The target was Trafficking protein particle complex subunit 3 from Lygus hesperus.

Target sequence: MVDTATVSAATSLYNSLEKMNPEVFALLYGALVTQLLQDHHEPSKVNEELFEIGVSVGACLVEEYLARLSIHTCTSFHHVAQSTADAFSIFLGVQAAASAAAADDDWTSFHISFTHNPLNTFVQLPPSVKGLVYSNIYCGALVGALKAISIHAESNFIQDELYGDPVTTLLVVVRPSS

Starting minibinder sequence: QITLTSKRYTAYLDEDKDGNYVITIVKNDDDDDDDDDDDDYVKRIIYGKDGSLISEVTNPKYKKHQ

Modelled complex:
Amino acid sequence: MVDTATVSAATSLYNSLEKMNPEVFALLYGALVTQLLQDHHEPSKVNEELFEIGVSVGACLVEEYLARLSIHTCTSFHHVAQSTADAFSIFLGVQAAASAAAADDDWTSFHISFTHNPLNTFVQLPPSVKGLVYSNIYCGALVGALKAISIHAESNFIQDELYGDPVTTLLVVVRPSS
Amino acid sequence: QITLTSKRYTAYLDEDKDGNYVITIVKNDDDDDDDDDDDDYVKRIIYGKDGSLISEVTNPKYKKHQ
């Protein structure tokens, strides 16, 4: 069982995202990121904190997502990738698409791509904050959600609209559990 | 009320009577012995419905270079 305080916060966030414009969440998220940076932490430490928030949020969101839609079979990594893109589309209000990361038929490496990342709507940070992965909560949520269904993966951004790319793209790499 | 919790800070989002978004940031410090203090916020921010900044007040207790 997950820490009750952490689960309660993530559950509150999930319920509010159902009824709220994602851009309102972007304001809350931005205020938190700004506060973390004002502690004069290295951007890499801020990235880690955002990732950790995401892990808890993702674990709770996938439990609610699966229970609500009565979906509990993922028989291939292609299906996992597609379900992940669908979840991003539903929770963020974007049109997310999954694609294999290389000419790789196993889909053990895949991309999730979308435009109009809602967290970018109200960013107030100077562009000179080097090394910050502003939306790193997404990578955490991916890893946390996949872990909750017994898939061990890593994730990182490979394209980010906030930093000038035309598309937001996350890389997901599934790791063998042996 | 919407809450987002990190290791060291909890951010609350509320909506006031005018439809503005009020964000309150509180420090998660558990080691002090005066946790019954009801005024211990780090920062309070008010945004309009369109995301424009209306006000931002930092608690003087938490100002930089104090």

All structures and binding outcomes described here were computed, and none was measured.

The first step made the substitution Q1D in the binder's first strand, where Gln1 had no persistent contact with the target. Predicted binding was essentially unchanged, and the starting design remained the running best. Asp1 found no partner either, which probably explains why the added charge mattered so little.

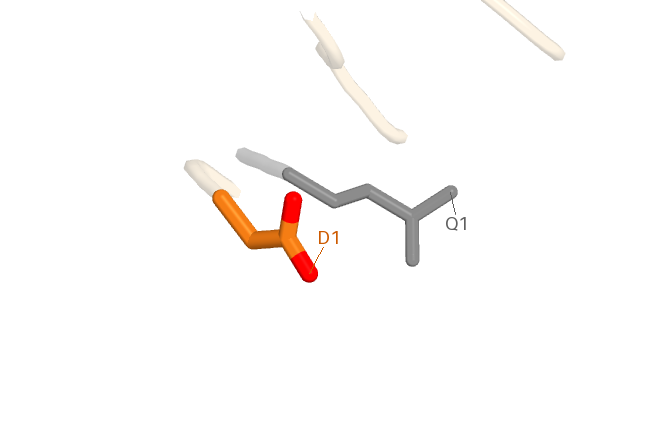
Q1D is shown with the old side chain gray and the new one orange; target residues, blue in these close-ups, are too distant to appear here. Only one of the repeated predictions is pictured each time, with dashes for its possible hydrogen bonds; a bond that most other predictions lack is treated as absent in the text.

The second step combined T3A, L4Y and T5I on the same strand. Binder Leu4 rested against target Phe25, Leu28, Tyr29, Leu32 and Ile53, a hydrophobic helical surface, whereas Thr5 only grazed target Ile53 and Thr3 made no lasting contact. The calculation strongly disfavored the combination, which was dropped. The variant could not be placed reliably on the target. A bulky, rigid tyrosine may not have fitted where leucine did, although the substitutions were not tested separately.

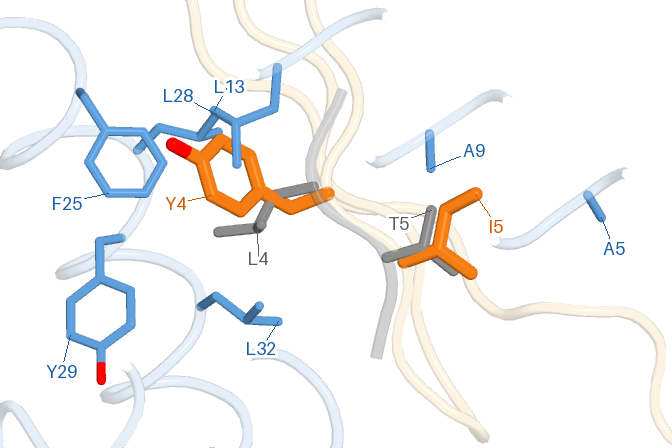
L4Y and T5I are superimposed on the earlier design's pose, near target Phe25, Leu28, Tyr29 and Leu32.

Next came I2V, Y12F and I25T, on the first, second and third strands. Binder Ile2 lay against target Met20 and Leu28, Tyr12 brushed target Leu28, and Ile25 met target Ala31 and Gln35. Predicted binding was reduced, and the set was discarded. Val2 contacted target Ser16 and Met20 but no longer Leu28, Thr25 scarcely reached target Gln35, and Phe12 behaved like the tyrosine. The two smaller side chains plausibly gave up useful hydrophobic packing.

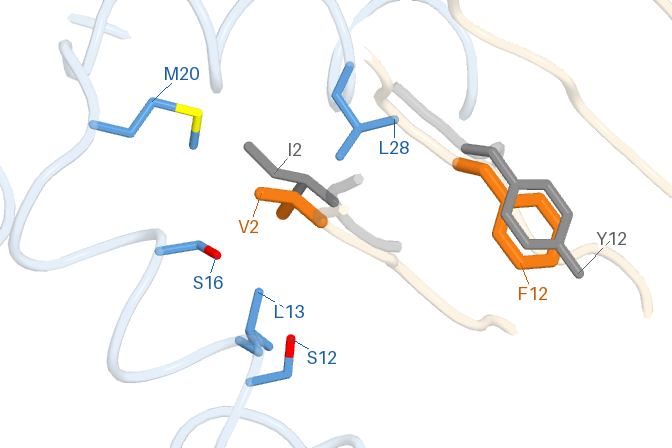
I2V and Y12F appear with target residues including Ser16, Met20 and Leu28.

The fourth step, I2M, changed only binder Ile2, the neighbor of target Met20 and Leu28. Predicted binding improved, and this variant became the running best. Met2 packed against target Phe25 and Leu28. Methionine is longer and more flexible than the branched isoleucine, which probably let it reach the aromatic ring while keeping the contact nonpolar.

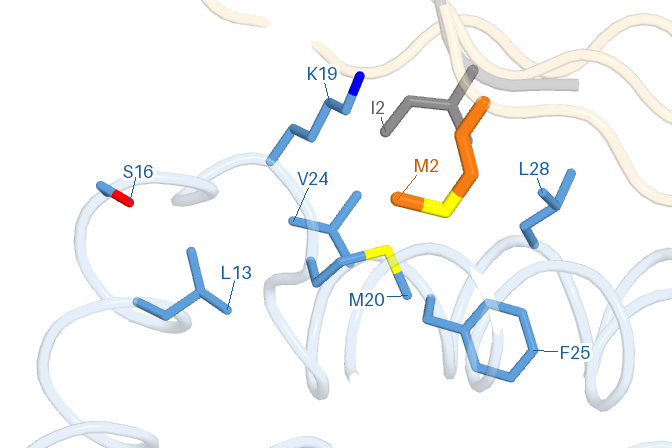
I2M is shown among target residues including Met20, Val24, Phe25 and Leu28.

Working from the Met2 design, E15T replaced a second-strand glutamate that had no stable target contact. The calculation showed no clear preference, so Glu15 stayed. Thr15 was equally uninvolved, suggesting that charge here contributed little to the interface.

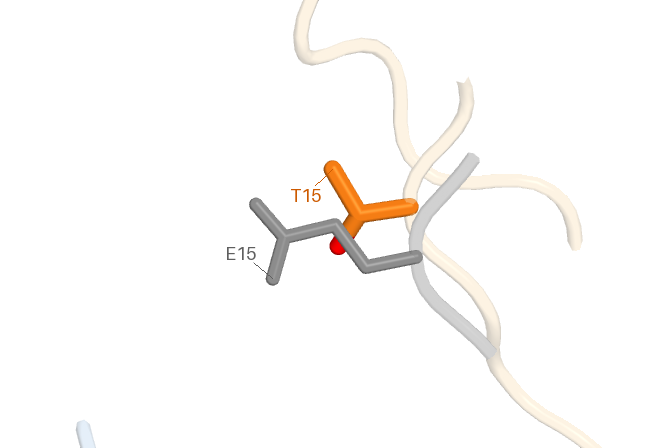
E15T is shown with no target residue near enough to draw.

The substitution S52T altered a binder loop serine that did not engage the target. Expected affinity stayed about the same, as did the running best. Threonine made no steady contact either, so its extra methyl group apparently had nothing on the target to pack against.

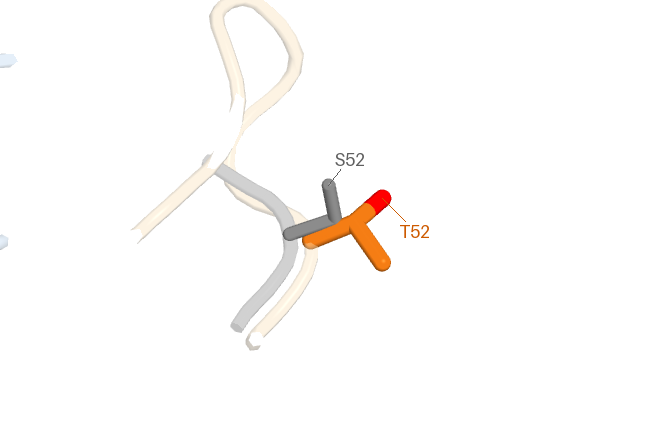
S52T appears without target residues, none being within drawing range.

In the fourth strand, K43R replaced a lysine that hydrogen-bonded to target Gln35 and Gln38. Predicted binding was unchanged, and Lys43 was retained. Arg43 bonded to the same glutamines, so either long, positively charged donor seemed able to serve these amides.

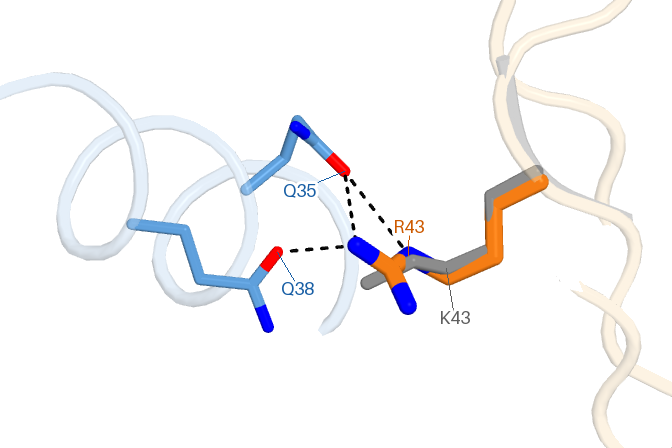
K43R is shown beside target Gln35 and Gln38.

The eighth step joined A11L, L13A and I45T. In the binder's second strand, Ala11 contacted target Leu28 and Leu13 contacted target Val24 and Leu28; in the fourth, Ile45 just reached target Ala31. The set was expected to reduce affinity and was not kept. Leu11 met target Leu28, Ala31 and Leu32, but Ala13 only skimmed its former partners and Thr45 had none. Binder Met2 gained target Val24, while Leu4 lost target Phe25 and Tyr29, and Ile23 lost target Leu27. Moving bulk along the strand may have shifted how the sheet sat on the target.

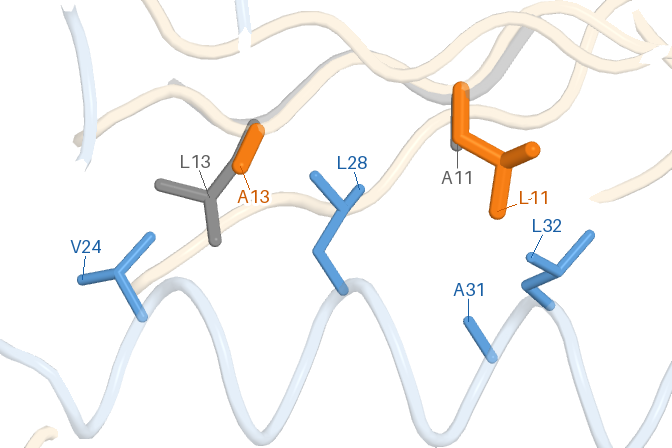
A11L and L13A are shown with target Val24, Leu28, Ala31 and Leu32, the old binder superimposed on the new pose.

The substitution L4W acted alone on the binder leucine that nestled among target Phe25, Leu28, Tyr29, Leu32 and Ile53. Predicted binding fell sharply, and Leu4 was kept. No dependable bound arrangement emerged. Together with the earlier tyrosine variant, this suggested a site that accommodated a medium aliphatic side chain but not a large aromatic ring, however hydrophobic.

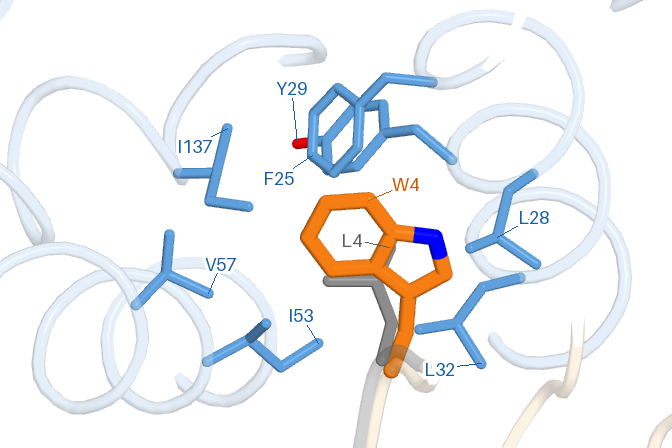
L4W is overlaid on the earlier design's pose, among target residues including Phe25, Leu28, Tyr29, Leu32 and Ile53.

The tenth step introduced A11F, L13W and V42H. Binder Ala11 and Leu13 shared target Leu28, with Leu13 also covering target Val24, while fourth-strand Val42 lightly touched target Gln35. This variant was heavily disfavored by the calculation and set aside. Phe11 lay against target Leu32 and Gln35, Trp13 kept only target Val24, and His42 hydrogen-bonded to target Gln35. Binder Leu4 lost target Tyr29 and Leu32, and Tyr9 lost target Leu36. The large rings may have propped the sheet away from the helix, at a cost the new hydrogen bond could not repay.

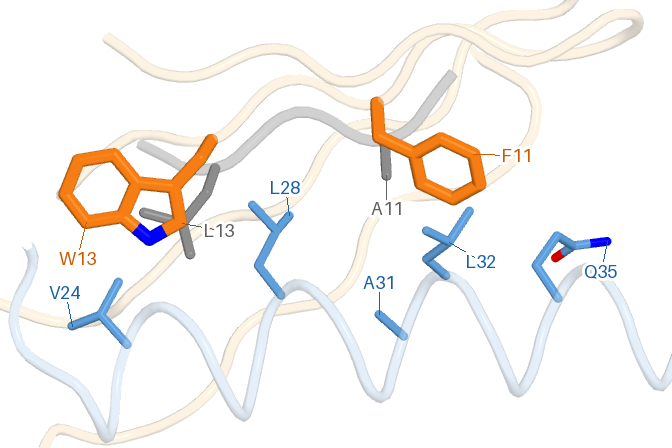
A11F and L13W appear with target Val24, Leu28, Ala31, Leu32 and Gln35.

The next substitution, R8K, lay in a binder loop. In the running best, Arg8 leaned on target Asp39, formed salt bridges with it and Glu49, and hydrogen-bonded to target His40. Predicted binding hardly moved, so Arg8 remained. Lys8 kept only the salt bridge to target Asp39, implying that arginine's additional contacts added little.

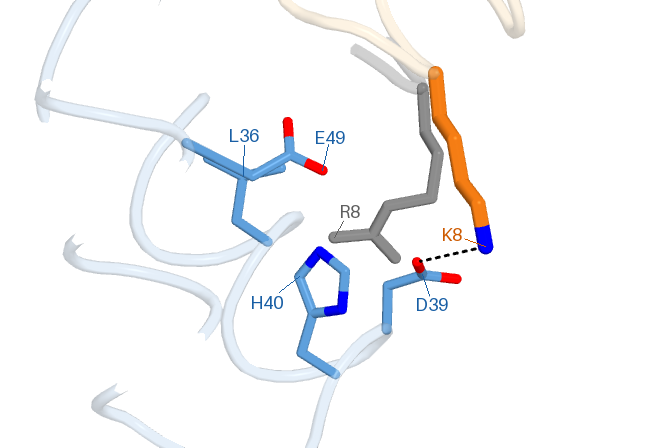
R8K is shown with target Leu36, Asp39, His40 and Glu49.

In the second strand, Y9K replaced a tyrosine that lay along target Gln35, Leu36 and Asp39 and hydrogen-bonded to that aspartate. The calculation neither favored nor disfavored it, and Tyr9 stayed. Lys9 formed a salt bridge with target Asp39, while binder Arg8 lost its own and Ala11 lost contact with target Leu28. The new ion pair may have roughly offset these losses.

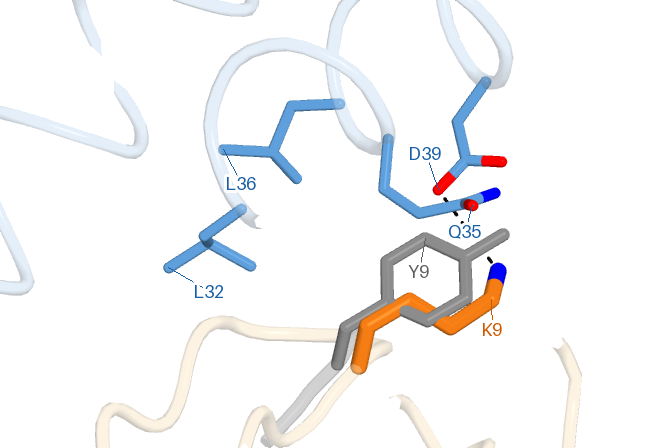
Y9K is shown with target Leu32, Gln35, Leu36 and Asp39.

The thirteenth step tested A11L by itself, enlarging the binder alanine that faced target Leu28. Predicted binding was reduced, and the running best stood. Leu11 contacted target Leu28, Ala31 and Leu32, and binder Lys7 gained a salt bridge to target Glu52, but Ile25 lost target Ala31. Added contacts thus did not ensure a better prediction. All the variants with larger residues here were consistent with alanine allowing the sheet to approach the helix closely.

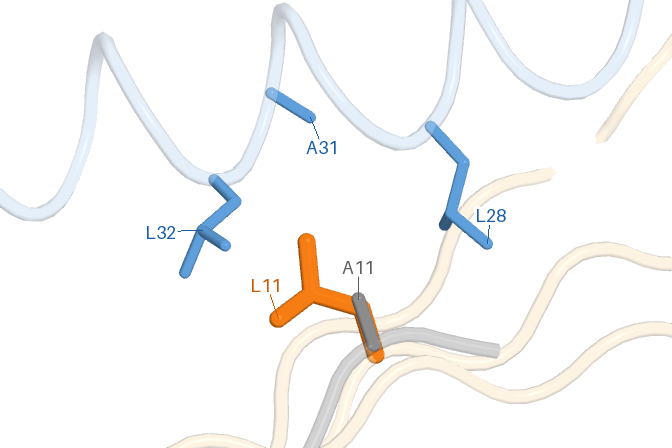
A11L appears with target Leu28, Ala31 and Leu32, the old binder overlaid on the new pose.

In the third strand, Y21R replaced a tyrosine that covered target Val24 and Leu27. The calculation disfavored the substitution, and Tyr21 was retained. Arg21 reached target Leu27 but not Val24. An aromatic ring probably suited this nonpolar patch better than a flexible chain ending in a charge.

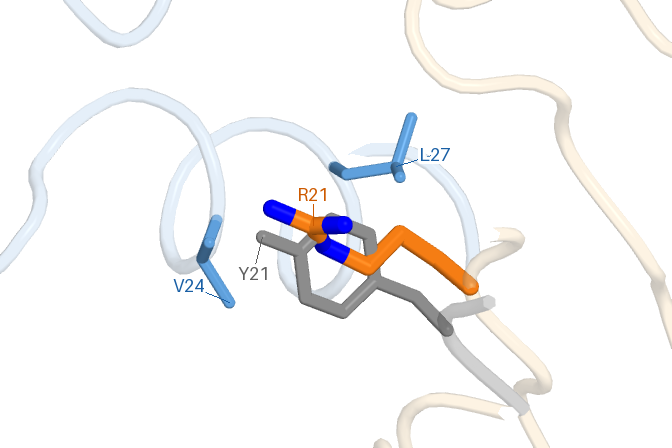
Y21R is shown beside target Val24 and Leu27.

The fifteenth step combined K7G, D30G and G51L, all in binder loops. Lys7 grazed target Glu49, Asp30 had no regular partner, and Gly51 made glancing contact with target Leu27 and Phe122. The combination was expected to enhance affinity and became the running best. Leu51 now packed against target Glu23 and Leu27, while neither new glycine gained a contact. Binder Met2 gained target Leu17 and binder Leu13 gained target Met20, although Leu4 lost target Leu32 and Ile23 lost target Ala31. Extra nonpolar packing by Leu51 was a plausible cause, but the glycines could have helped by altering loop shape, and no variant separated these effects.

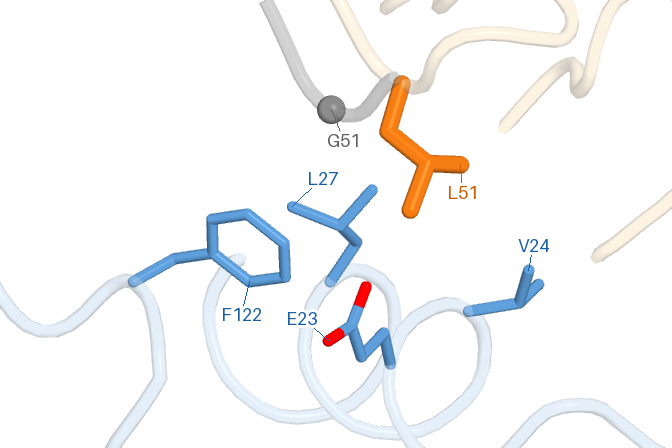
G51L is shown with target Glu23, Val24, Leu27 and Phe122.

On this new background, Y12F removed the hydroxyl from second-strand Tyr12, which lay at the fringe of target Leu28. Predicted binding was unchanged, and the tyrosine stayed. Phe12 made the same marginal contact. This suggested that I2V, I25T or both had caused the decline in the third step, though the background differed.

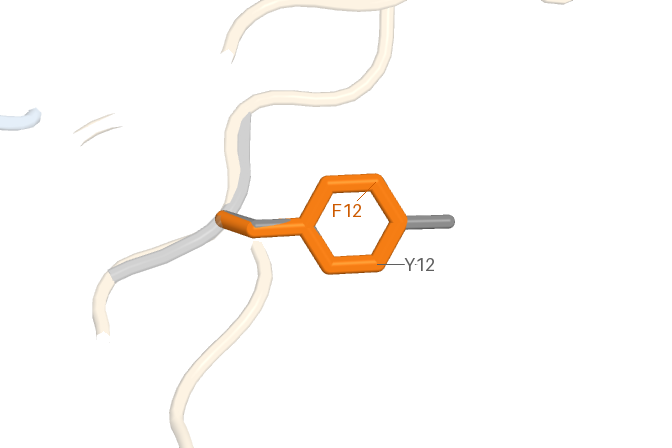
Y12F is shown with no target residue close enough to include.

Another step brought together M2I, L4K and R8E. In the binder's first strand, Met2 contacted target Leu17, Met20, Phe25 and Leu28, and Leu4 contacted target Phe25, Leu28 and Tyr29; loop residue Arg8 paired with target Asp39. Predicted binding was greatly reduced, and the variant was rejected. Its placement was too uncertain to assign contacts. Lys4 would presumably bury a charge, Glu8 could repel target Asp39, and Ile2 reversed an earlier gain, but their separate shares remained unknown.

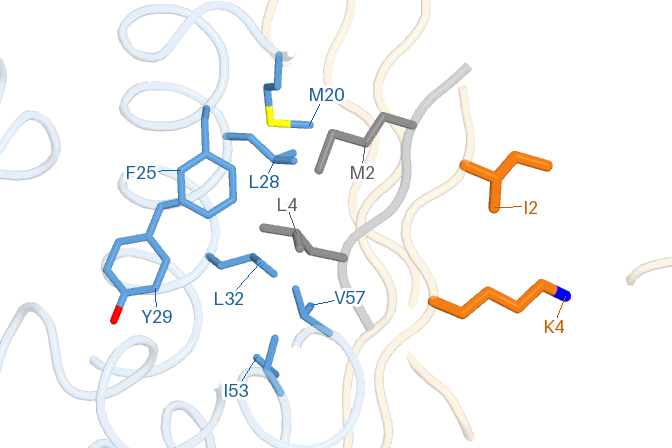
M2I and L4K appear with target residues including Met20, Phe25, Leu28 and Tyr29.

The best design overall carried I2M, K7G, D30G and G51L. Its predicted binding was far better than that of the starting design, and its interface was modelled with confidence.

Final sequence: QMTLTSGRYTAYLDEDKDGNYVITIVKNDGDDDDDDDDDDYVKRIIYGKDLSLISEVTNPKYKKHQ

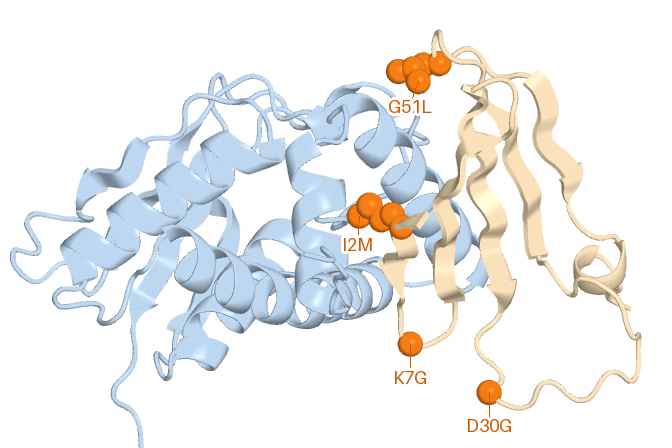
The final complex is shown with the target pale blue, the binder pale orange and the side chains that differ from the start as orange spheres.

Taken together, the predictions favored a binder sheet with a closely fitted nonpolar face against target Val24, Phe25, Leu27, Leu28 and their neighbors. On the binder, this meant flexible methionine at position 2, leucine at 4, small alanine at 11 and tyrosine rather than arginine at 21. Binder Leu13, Ile25 and Leu51 extended that face, although these positions were varied only in combinations, and Ile23 and Tyr47 made contacts that were never tested. At the polar edge, every tolerated variant at binder positions 8 and 9 kept a positive side chain paired with target Asp39, and lysine served about as well as the original residues. The calculation disfavored designs with large rings or a charge at binder position 4, added bulk at 11, or shortened hydrophobic side chains at 2, 13 and 25, while single substitutions away from the interface offered no predicted gain.